# Mutating a minibinder against a Panagrolaimus C6 domain-containing protein

The target was a C6 domain-containing protein from Panagrolaimus.

Target sequence: MGLVDSCFPTSPGGTPITTTTSATITTTTVITGDCCPALIQTPTEVTFAADGNMTFTYNDDTCRSAATIFCGQPNNVPGLELRPAIVANRINYMTTGDVAETITFPATCVNGIWQVGEPPLNVVTIECQLADPPQN

Starting minibinder: NNEARSEELIRRITAAAVEFLRENERRGIISAEHAIERIERARRSRNLRAVLRVATLIKYKYRELSSTPTYRKLSRLVEEGLEFEEAEAALQQ

Co-folded model of the target and the binder:
Amino acid sequence: MGLVDSCFPTSPGGTPITTTTSATITTTTVITGDCCPALIQTPTEVTFAADGNMTFTYNDDTCRSAATIFCGQPNNVPGLELRPAIVANRINYMTTGDVAETITFPATCVNGIWQVGEPPLNVVTIECQLADPPQN
Amino acid sequence: NNEARSEELIRRITAAAVEFLRENERRGIISAEHAIERIERARRSRNLRAVLRVATLIKYKYRELSSTPTYRKLSRLVEEGLEFEEAEAALQQ
């Protein structure tokens, strides 16, 4: 059992007095929750799609437990009339939008891993694809 | 007339897109097969808006090559096509 507890006082007005002999024994208020690292857009490998503008917002920047994923085309490119898609793990099309739409999709942090969809899918990569609309 | 101009723009934009794509495929910079298939399919539909959409996607996807002469030629023709479409829409108002 080589595990040591986190030894950090968390209360400004009442650090408990602990007696230790060079070992740190404290009552630690650990934020027990699923906190995830920031999401990072993965470039698409689809041969005829472009990378869209992908942004992420979180419920909290200290402990990211929920996120909203945004995907859309840039606003200032004349003639750009592309459909966005949010794609997880290269092949899972979580949602698609109409031409020029900015779309969103929720993610939930579970055990340090982002999950999307139902049933939940562990996110390894996330990408925003822009493609031309289906043709006749 | 406007139909003849639309057909000319379809032809010129498609040719410029294919020229850009094949040049950069020969240089080993891009894989052009799917893009060429898509722009040729749009051309066969004889729909200028469809051609413009595909050409604009090509320009956007490969915008890192925007300094090349074939990219600039494609860009000028796409601008001309977009202006033509805007003028057509205004006359239909």
């Amino acid at each position: 059992m080589g595990l040591v507890d986190s030894c950090f006082p968390t209360s400004p007005g009442g650090t408990p007095i602990t007696t230790t002999t060079s070992a740190t024994i404290t009552t630690t208020t650990v934020i027990t929750g699923d906190c995830c690292p920031a999401l990072i857009q993965t470039p698409t490998e689809v041969t005829f799609a472009a990378d869209g503008n992908m942004t992420f917002t979180y419920n909290d920047d200290t402990c990211r437990s929920a996120a909203t994923i945004f995907c859309g085309q840039p606003n200032n490119v004349p003639g750009l009339e592309l459909r966005p898609a949010i794609v997880a793990n290269r092949i899972n099309y979580m949602t698609t939008g109409d031409v020029a739409e900015t779309i969103t999709f929720p993610a939930t942090c579970v055990n340090g891993i982002w999950q999307v969809g139902e049933p939940p899918l562990n996110v390894v990569t996330i990408e925003c694809q822009l493609a031309d609309p289906p043709q006749n | 007339n406007n139909e003849a101009r639309s057909e000319e723009l379809i032809r010129r934009i498609t040719a410029a897109a294919v020229e850009f794509l094949r040049e950069n495929e020969r240089r080993g910079i891009i894989s052009a097969e799917h893009a060429i298939e898509r722009i040729e399919r749009a051309r066969r539909s004889r729909n200028l808006r469809a051609v413009l959409r595909v050409a604009t996607l090509i320009k956007y996807k490969y915008r890192e090559l925007s300094s090349t002469p074939t990219y600039r030629k494609l860009s000028r023709l796409v601008e001309e096509g977009l202006e033509f479409e805007e003028a057509e829409a205004a006359l239909q108002q």

However plausible they seem, the structures and binding effects described here were all computed, not measured.

## Binder helices 2 and 3 and their surroundings

The first mutant combined p.His34Tyr in binder helix 2 with p.Arg53Lys, p.Val54Ser and p.Leu57Ile in helix 3, and predicted binding was essentially unchanged. Tyr34 lay against target Phe48, whereas the histidine had touched Thr47. Ser54 and Ile57 both gave up contact with Phe48. Lys53 formed a salt bridge with target Asp132, replacing the arginine's bridge to Glu81. The gains and losses may have balanced out, and the starting design remained the best design so far.

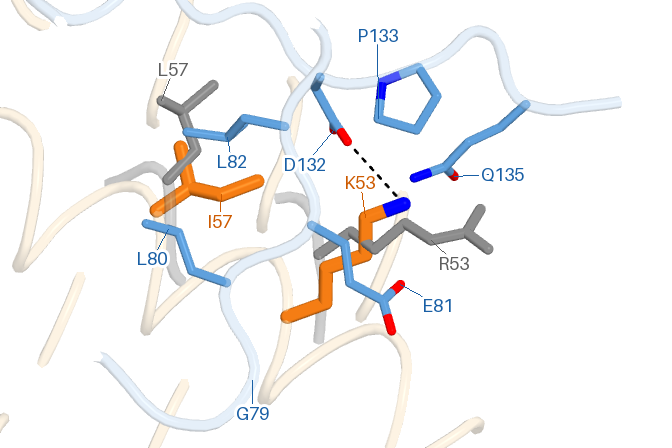
Mutations p.Leu57Ile and p.Arg53Lys near target Glu81, Leu82 and Asp132, with old side chains in gray, new ones in orange and target residues in blue. The close-ups each come from a single predicted structure, whose polar contacts are dashed; the discussion ignores those that don't recur across predictions.

With p.Thr56Arg, p.Leu57Ile and p.Lys61Gln in helix 3 and p.Leu82Arg in helix 4, the modelled interface deteriorated sharply. Originally, binder Thr56 and Leu82 had rested on the target loop from Pro78 to Leu80, and Lys61 had hydrogen-bonded to the backbone of target Ala49. The mutant could not be placed reliably on the target, so its contacts offered no explanation.

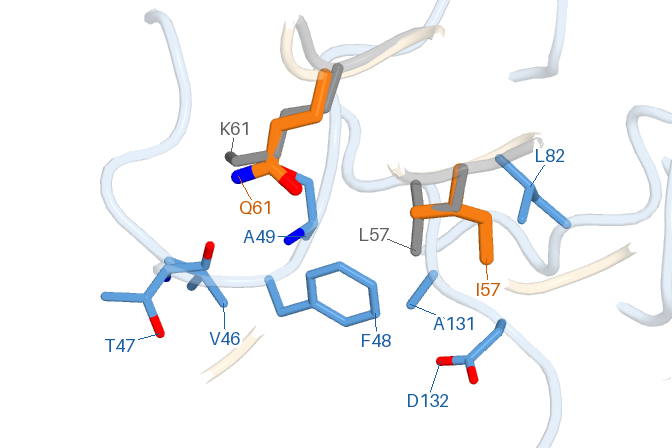
Mutations p.Leu57Ile and p.Lys61Gln, overlaid on the earlier pose beside target Phe48, Ala49 and Leu82.

On its own, p.Thr56Ile reduced predicted binding. The threonine had sat against target Gly79 and Leu80, and isoleucine kept its branched shape while replacing the hydroxyl with a larger, nonpolar group. No dependable binding geometry emerged, leaving the cause of the loss unclear.

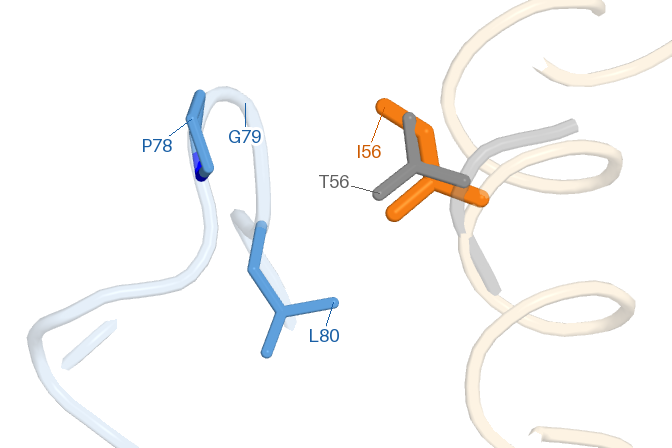
Mutation p.Thr56Ile beside target Pro78, Gly79 and Leu80.

The combination of p.Arg38Ala, p.Arg53Glu, p.Leu57Tyr and p.Ile58Val was strongly disfavored by the calculation. Binder Arg38 and Arg53 had formed salt bridges with target Asp132 and Glu81, respectively, while Leu57 and Ile58 had touched target Phe48. Removing one positive charge and reversing another probably suited this acidic patch poorly. However, the mutant's placement was uncertain, and the tyrosine and valine could also have contributed.

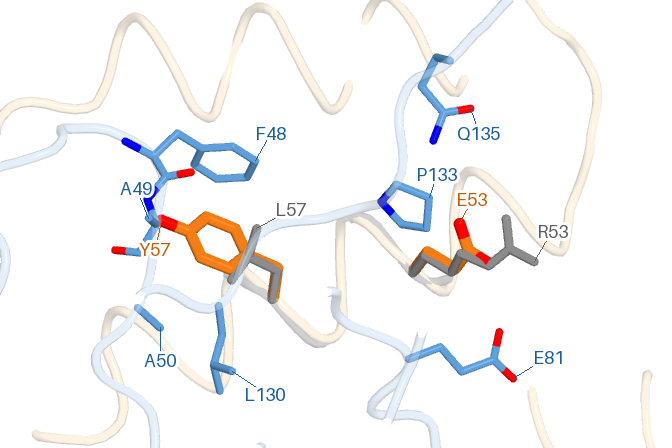
Mutations p.Leu57Tyr and p.Arg53Glu, superimposed on the earlier pose near target Phe48, Glu81 and Pro133.

Predicted binding was also greatly reduced when p.Arg38Gln, p.Arg53Gln, p.Val54Glu and p.Leu57Ile were combined. The same arginines lost their charge, and a carboxylate replaced the valine that had leaned on target Phe48. Either change could have been costly, but there was no trustworthy model of the complex to inspect.

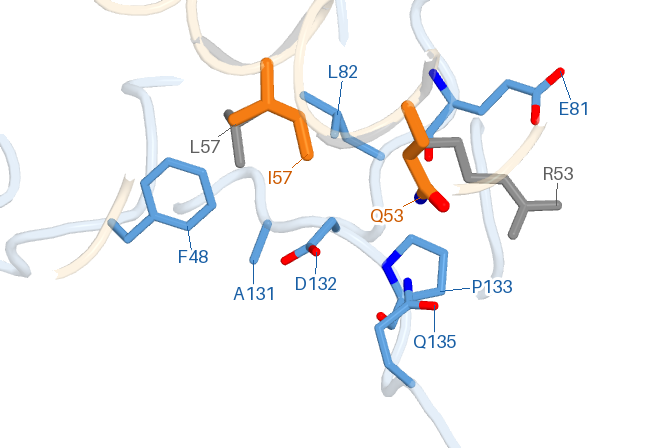
Mutations p.Leu57Ile and p.Arg53Gln, laid over the earlier pose with target Phe48, Glu81 and Asp132.

A mutant confined to helix 3 carried p.Arg49Tyr, p.Thr56Leu, p.Tyr60Leu and p.Lys61Ile, and the predicted effect was negative. Binder Arg49 had paired with target Glu81, while Tyr60 and Lys61 had hydrogen-bonded to the target backbone at Asp51 and Ala49. Leucine and isoleucine side chains cannot form such bonds, which may have mattered, although the new arrangement remained unresolved.

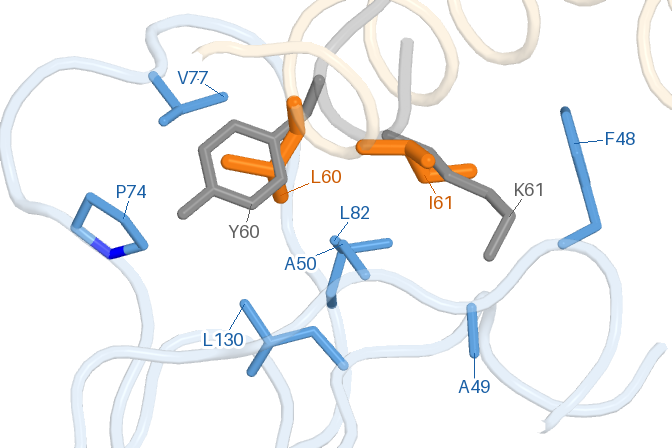
Mutations p.Tyr60Leu and p.Lys61Ile near target Ala49, Ala50, Pro74 and Leu130.

Next came p.Thr56Arg, p.Tyr62Phe, p.Leu65Arg and p.Leu82Glu, which together had a large negative predicted effect. Binder Tyr62 had only grazed target Thr47, and Leu65, in the loop after helix 3, had no lasting contact. Positions 56 and 82 had faced the uncharged target stretch from Pro78 to Leu80, so their new charges were plausible culprits. The binding mode was too uncertain to confirm that.

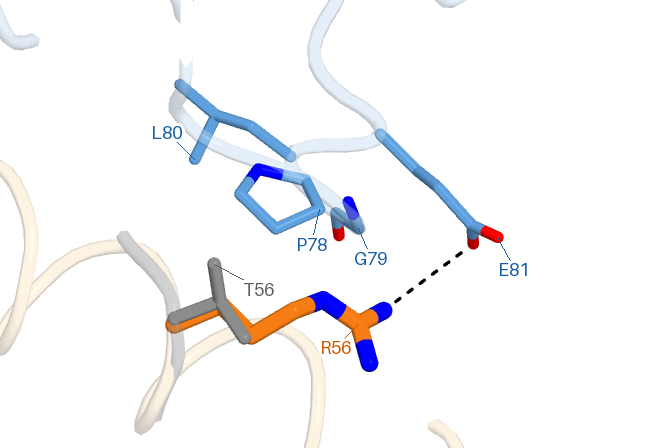
Mutation p.Thr56Arg alongside the target residues from Pro78 to Glu81.

## Binder position 57, between target Phe48 and Leu82

Tested alone, p.Leu57Ile greatly reduced predicted binding, so the starting design was still the best design so far. The leucine had reached target Phe48, Leu82 and Asp132, whereas the mutant had no convincing placement. Isoleucine branches closer to the backbone and may have fitted this site or the helix less well. The first mutant had carried it without a net penalty, suggesting that the other mutations there compensated.

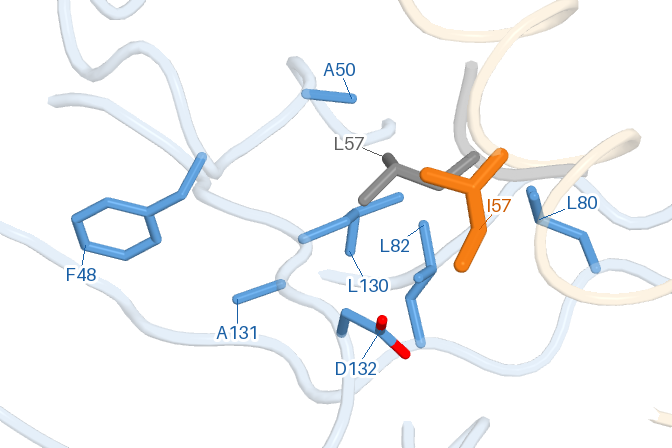
Mutation p.Leu57Ile among target Phe48, Leu82, Leu130 and Asp132.

At the same position, p.Leu57Phe greatly improved predicted binding. The ring kept the leucine's contacts with target Phe48, Leu82 and Asp132 and also reached Ala49. Around it, binder His34 gained contact with target Phe48 as Ala35, Arg38 and Val54 lost theirs. Arg38 hydrogen-bonded to the backbone of target Pro133, and Tyr60 reached target Leu130.

The larger, flat side chain probably filled the space between these target segments more completely. Tyrosine had appeared here in a disfavored mutant, but with an extra hydroxyl and several accompanying mutations. The Phe57 mutant became the best design so far and the basis for the next mutants.

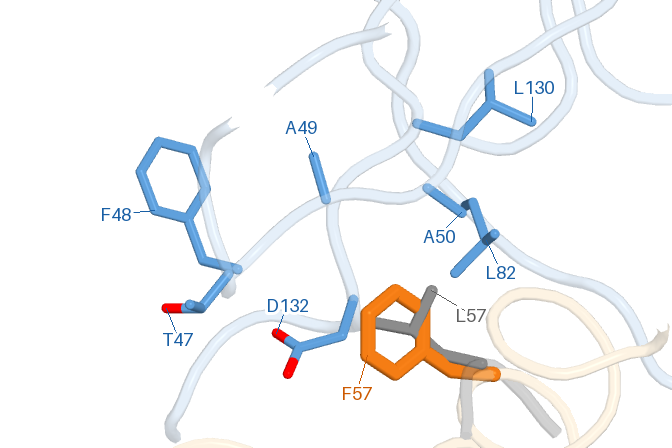
Mutation p.Leu57Phe with target Phe48, Ala49, Leu82 and Asp132.

## Helix 3 and the adjoining loop, near target Asp51 and Gly79

In the loop after helix 3, p.Glu64Gly left predicted binding about the same. Neither the glutamate nor the glycine made a persistent contact with the target, consistent with a position outside the interface. The mutation was not kept.

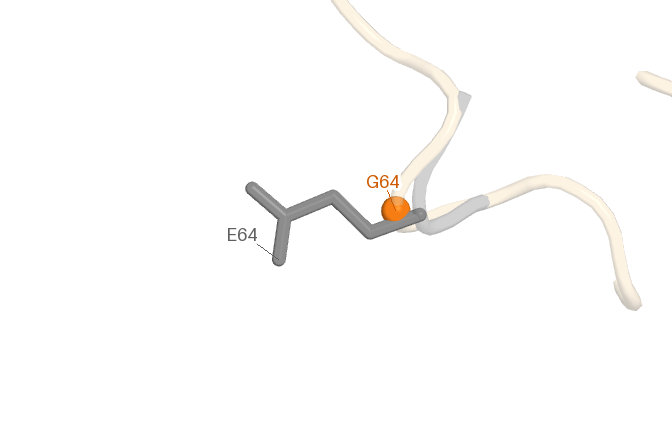
Mutation p.Glu64Gly, with no target residue near enough to be drawn.

Adding p.Thr56Arg to the Phe57 design made the modelled interface deteriorate. The arginine still touched target Gly79 and gained a hydrogen bond to its backbone, but it lost the threonine's contact with Leu80. Binder Leu82 also came away from target Pro78 and Gly79. The new hydrogen bond apparently did not make up for looser packing along this loop.

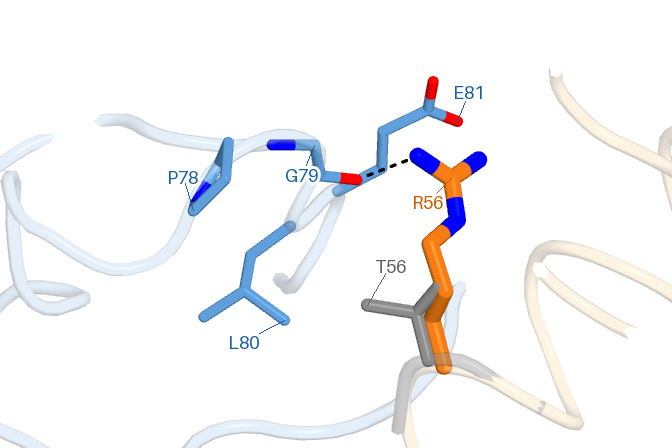
Mutation p.Thr56Arg next to target Pro78, Gly79, Leu80 and Glu81.

The charge reversal p.Arg63Glu, in the binder loop, was disfavored by the calculation. The arginine had only brushed target Asp51, and the glutamate made no stable contact. Elsewhere, binder Phe57 lost target Phe48, and binder Leu82 lost target Gly79. Repulsion from Asp51 could have shifted the binder enough to disturb that packing.

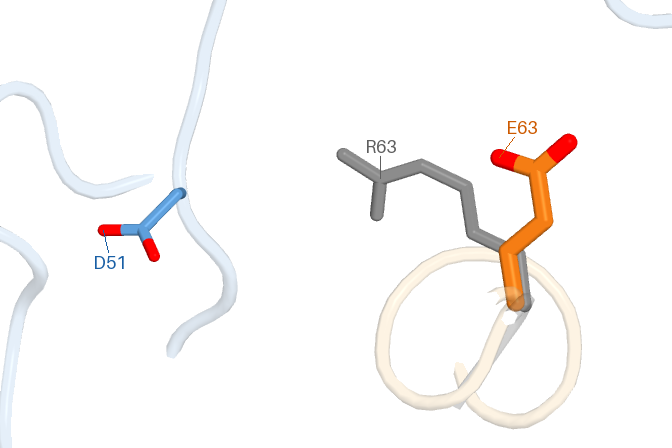
Mutation p.Arg63Glu and target Asp51.

Taken together, p.Ser31Asn, p.Arg41Lys, p.Tyr60Phe and p.Arg63Gln had a roughly neutral predicted effect and were not carried forward. Asn31, in a binder loop, settled against target Thr47, which the serine had only skimmed. Lys41 in helix 2 stayed at the fringe of target Gln135. Phe60 retained the packing against target Ala50, Pro74, Leu80 and Leu130 but lost the hydrogen bond to Asp51, and Gln63 had no regular partner. The tyrosine hydroxyl therefore looked dispensable, although a gain at Asn31 could have masked losses at positions 60 or 63.

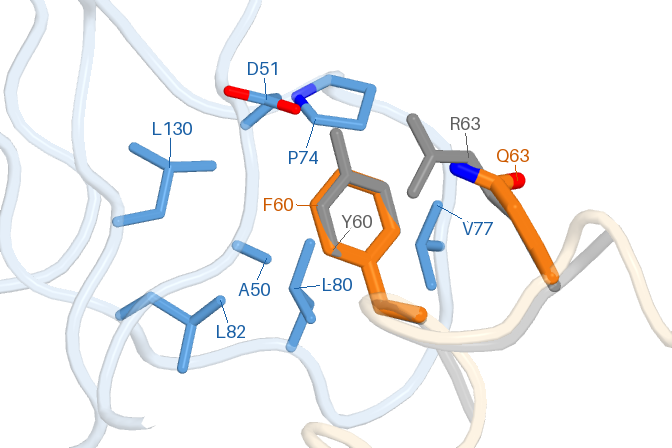
Mutations p.Tyr60Phe and p.Arg63Gln near target Ala50, Asp51, Pro74 and Leu130.

A mutant with p.His34Phe, p.Arg53Ile, p.Val54Ala and p.Tyr60Leu showed much reduced predicted binding. Phe34 kept the histidine's partners, and position 54 remained out of contact. Ile53 still touched target Glu81 but lost the salt bridge and the contact with Pro133. Leu60 no longer reached target Leu130 or bonded to Asp51.

Binder Phe57 also traded target Asp132 for Ala50, and Arg38 lost its bond to target Pro133, although Arg63 gained one to the Asp51 backbone. The missing charge at 53 and ring at 60 were likely contributors, but neither was tested separately.

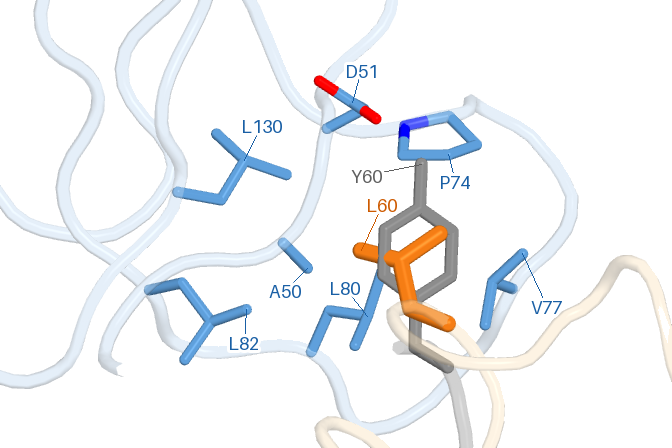
Mutation p.Tyr60Leu among target Ala50, Asp51, Pro74, Leu80 and Leu130.

For p.Arg63Leu, the predicted effect was negative. The arginine's faint contact with target Asp51 disappeared, while binder Arg41 made firmer contact with target Gln135. Since leucine is uncharged, repulsion could not explain both single mutants at position 63. The arginine itself probably helped through attraction to Asp51, and glutamine may have been tolerated because it was polar and neutral or because other mutations offset it.

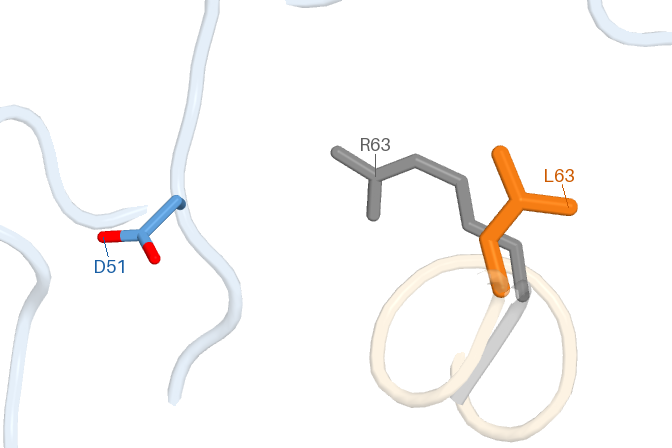
Mutation p.Arg63Leu shown with target Asp51.

The modelled interface improved with p.Ala50Glu and p.Thr56Ile in helix 3, p.Thr68Asp in the following loop and p.Tyr71His in helix 4. Of the new residues, only Ile56 consistently touched the target, resting on Gly79 and Leu80 as the threonine had. Binder Tyr60 additionally reached target Val77, and Arg63 hydrogen-bonded to the backbone of target Asp51, while binder Leu82 lost target Gly79.

A more hydrophobic residue at 56 may have suited the target loop once Phe57 was present. Yet p.Thr56Ile alone had been disfavored in the starting design, and the other mutations could have acted indirectly, so none could take the credit. All four were kept in the new best design so far.

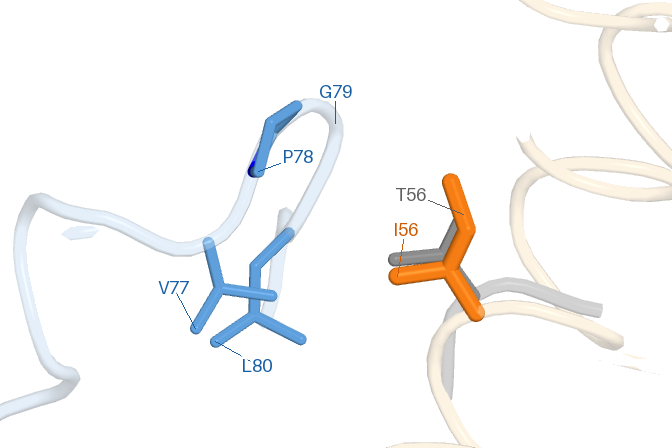
Mutation p.Thr56Ile beside target Val77, Pro78, Gly79 and Leu80.

## Binder position 57 and target Ala49

In this new background, the reversion p.Phe57Leu was strongly disfavored by the calculation. Leucine still touched target Phe48 and Leu82 but no longer reached Ala49 or Asp132. Binder Arg38 regained target Phe48, while Lys61 lost its contact with target Thr47. The predicted advantage of phenylalanine thus held in both backgrounds, supporting the inference that its ring filled the site better.

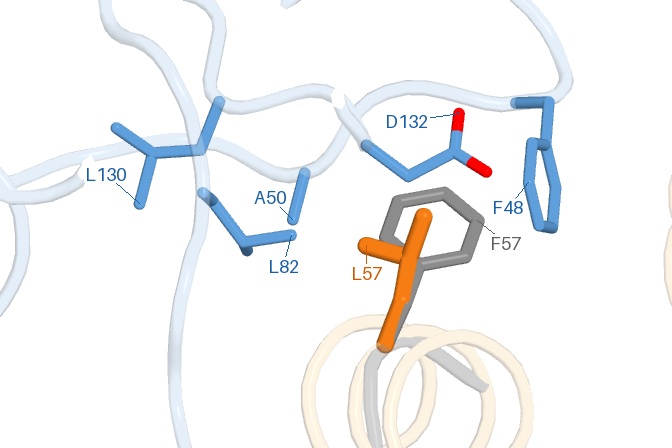
Mutation p.Phe57Leu near target Phe48, Leu82 and Asp132, with the earlier binder overlaid on the new pose.

## The interface as a whole

The best design overall carried p.Ala50Glu, p.Thr56Ile, p.Leu57Phe, p.Thr68Asp and p.Tyr71His. Its predicted binding was greatly improved over the start, and its interface was modelled with confidence.

Final sequence: NNEARSEELIRRITAAAVEFLRENERRGIISAEHAIERIERARRSRNLREVLRVAIFIKYKYRELSSDPTHRKLSRLVEEGLEFEEAEAALQQ

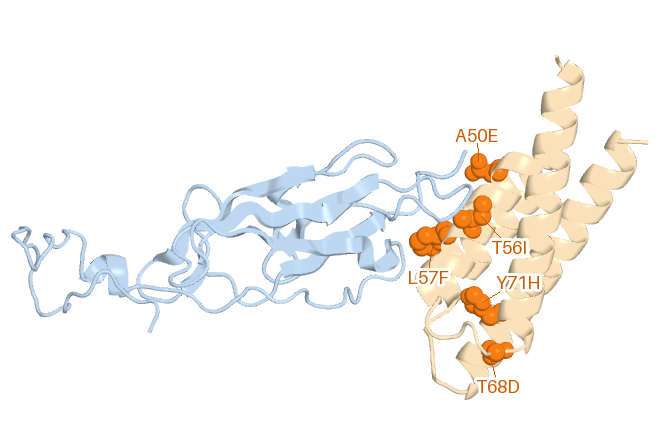
The final complex, with the target in pale blue, the binder in pale orange and side chains that differ from the start as orange spheres.

The predictions favored an aromatic center on binder helix 3. The clearest preference was for phenylalanine at 57, spanning target Phe48, Ala49, Leu82 and Asp132. Beside it, Tyr60 covered the nonpolar patch of target Ala50, Pro74, Val77, Leu80 and Leu130. Combined mutants suggested that phenylalanine could also serve at 60, whereas leucine appeared there only in disfavored designs. At the edges, binder His34 lay on target Thr47 and Phe48, and binder Ile56 and Leu82 covered the target loop from Pro78 to Leu80, though isoleucine at 56 was favored only as part of a combination.

Around that center, the predictions favored positively charged side chains able to donate hydrogen bonds. In the final model, binder Arg38 and Arg53 both paired with target Asp132, Lys61 bonded to the target backbone at Val46 and Ala49, and Arg63 bonded to it at Asp51. Of these, only Arg63 was tested alone. The calculations argued against leucine or isoleucine at 57, arginine at 56, and glutamate or leucine at 63 and, less directly, against removing the positive charges facing target Glu81 and Asp132.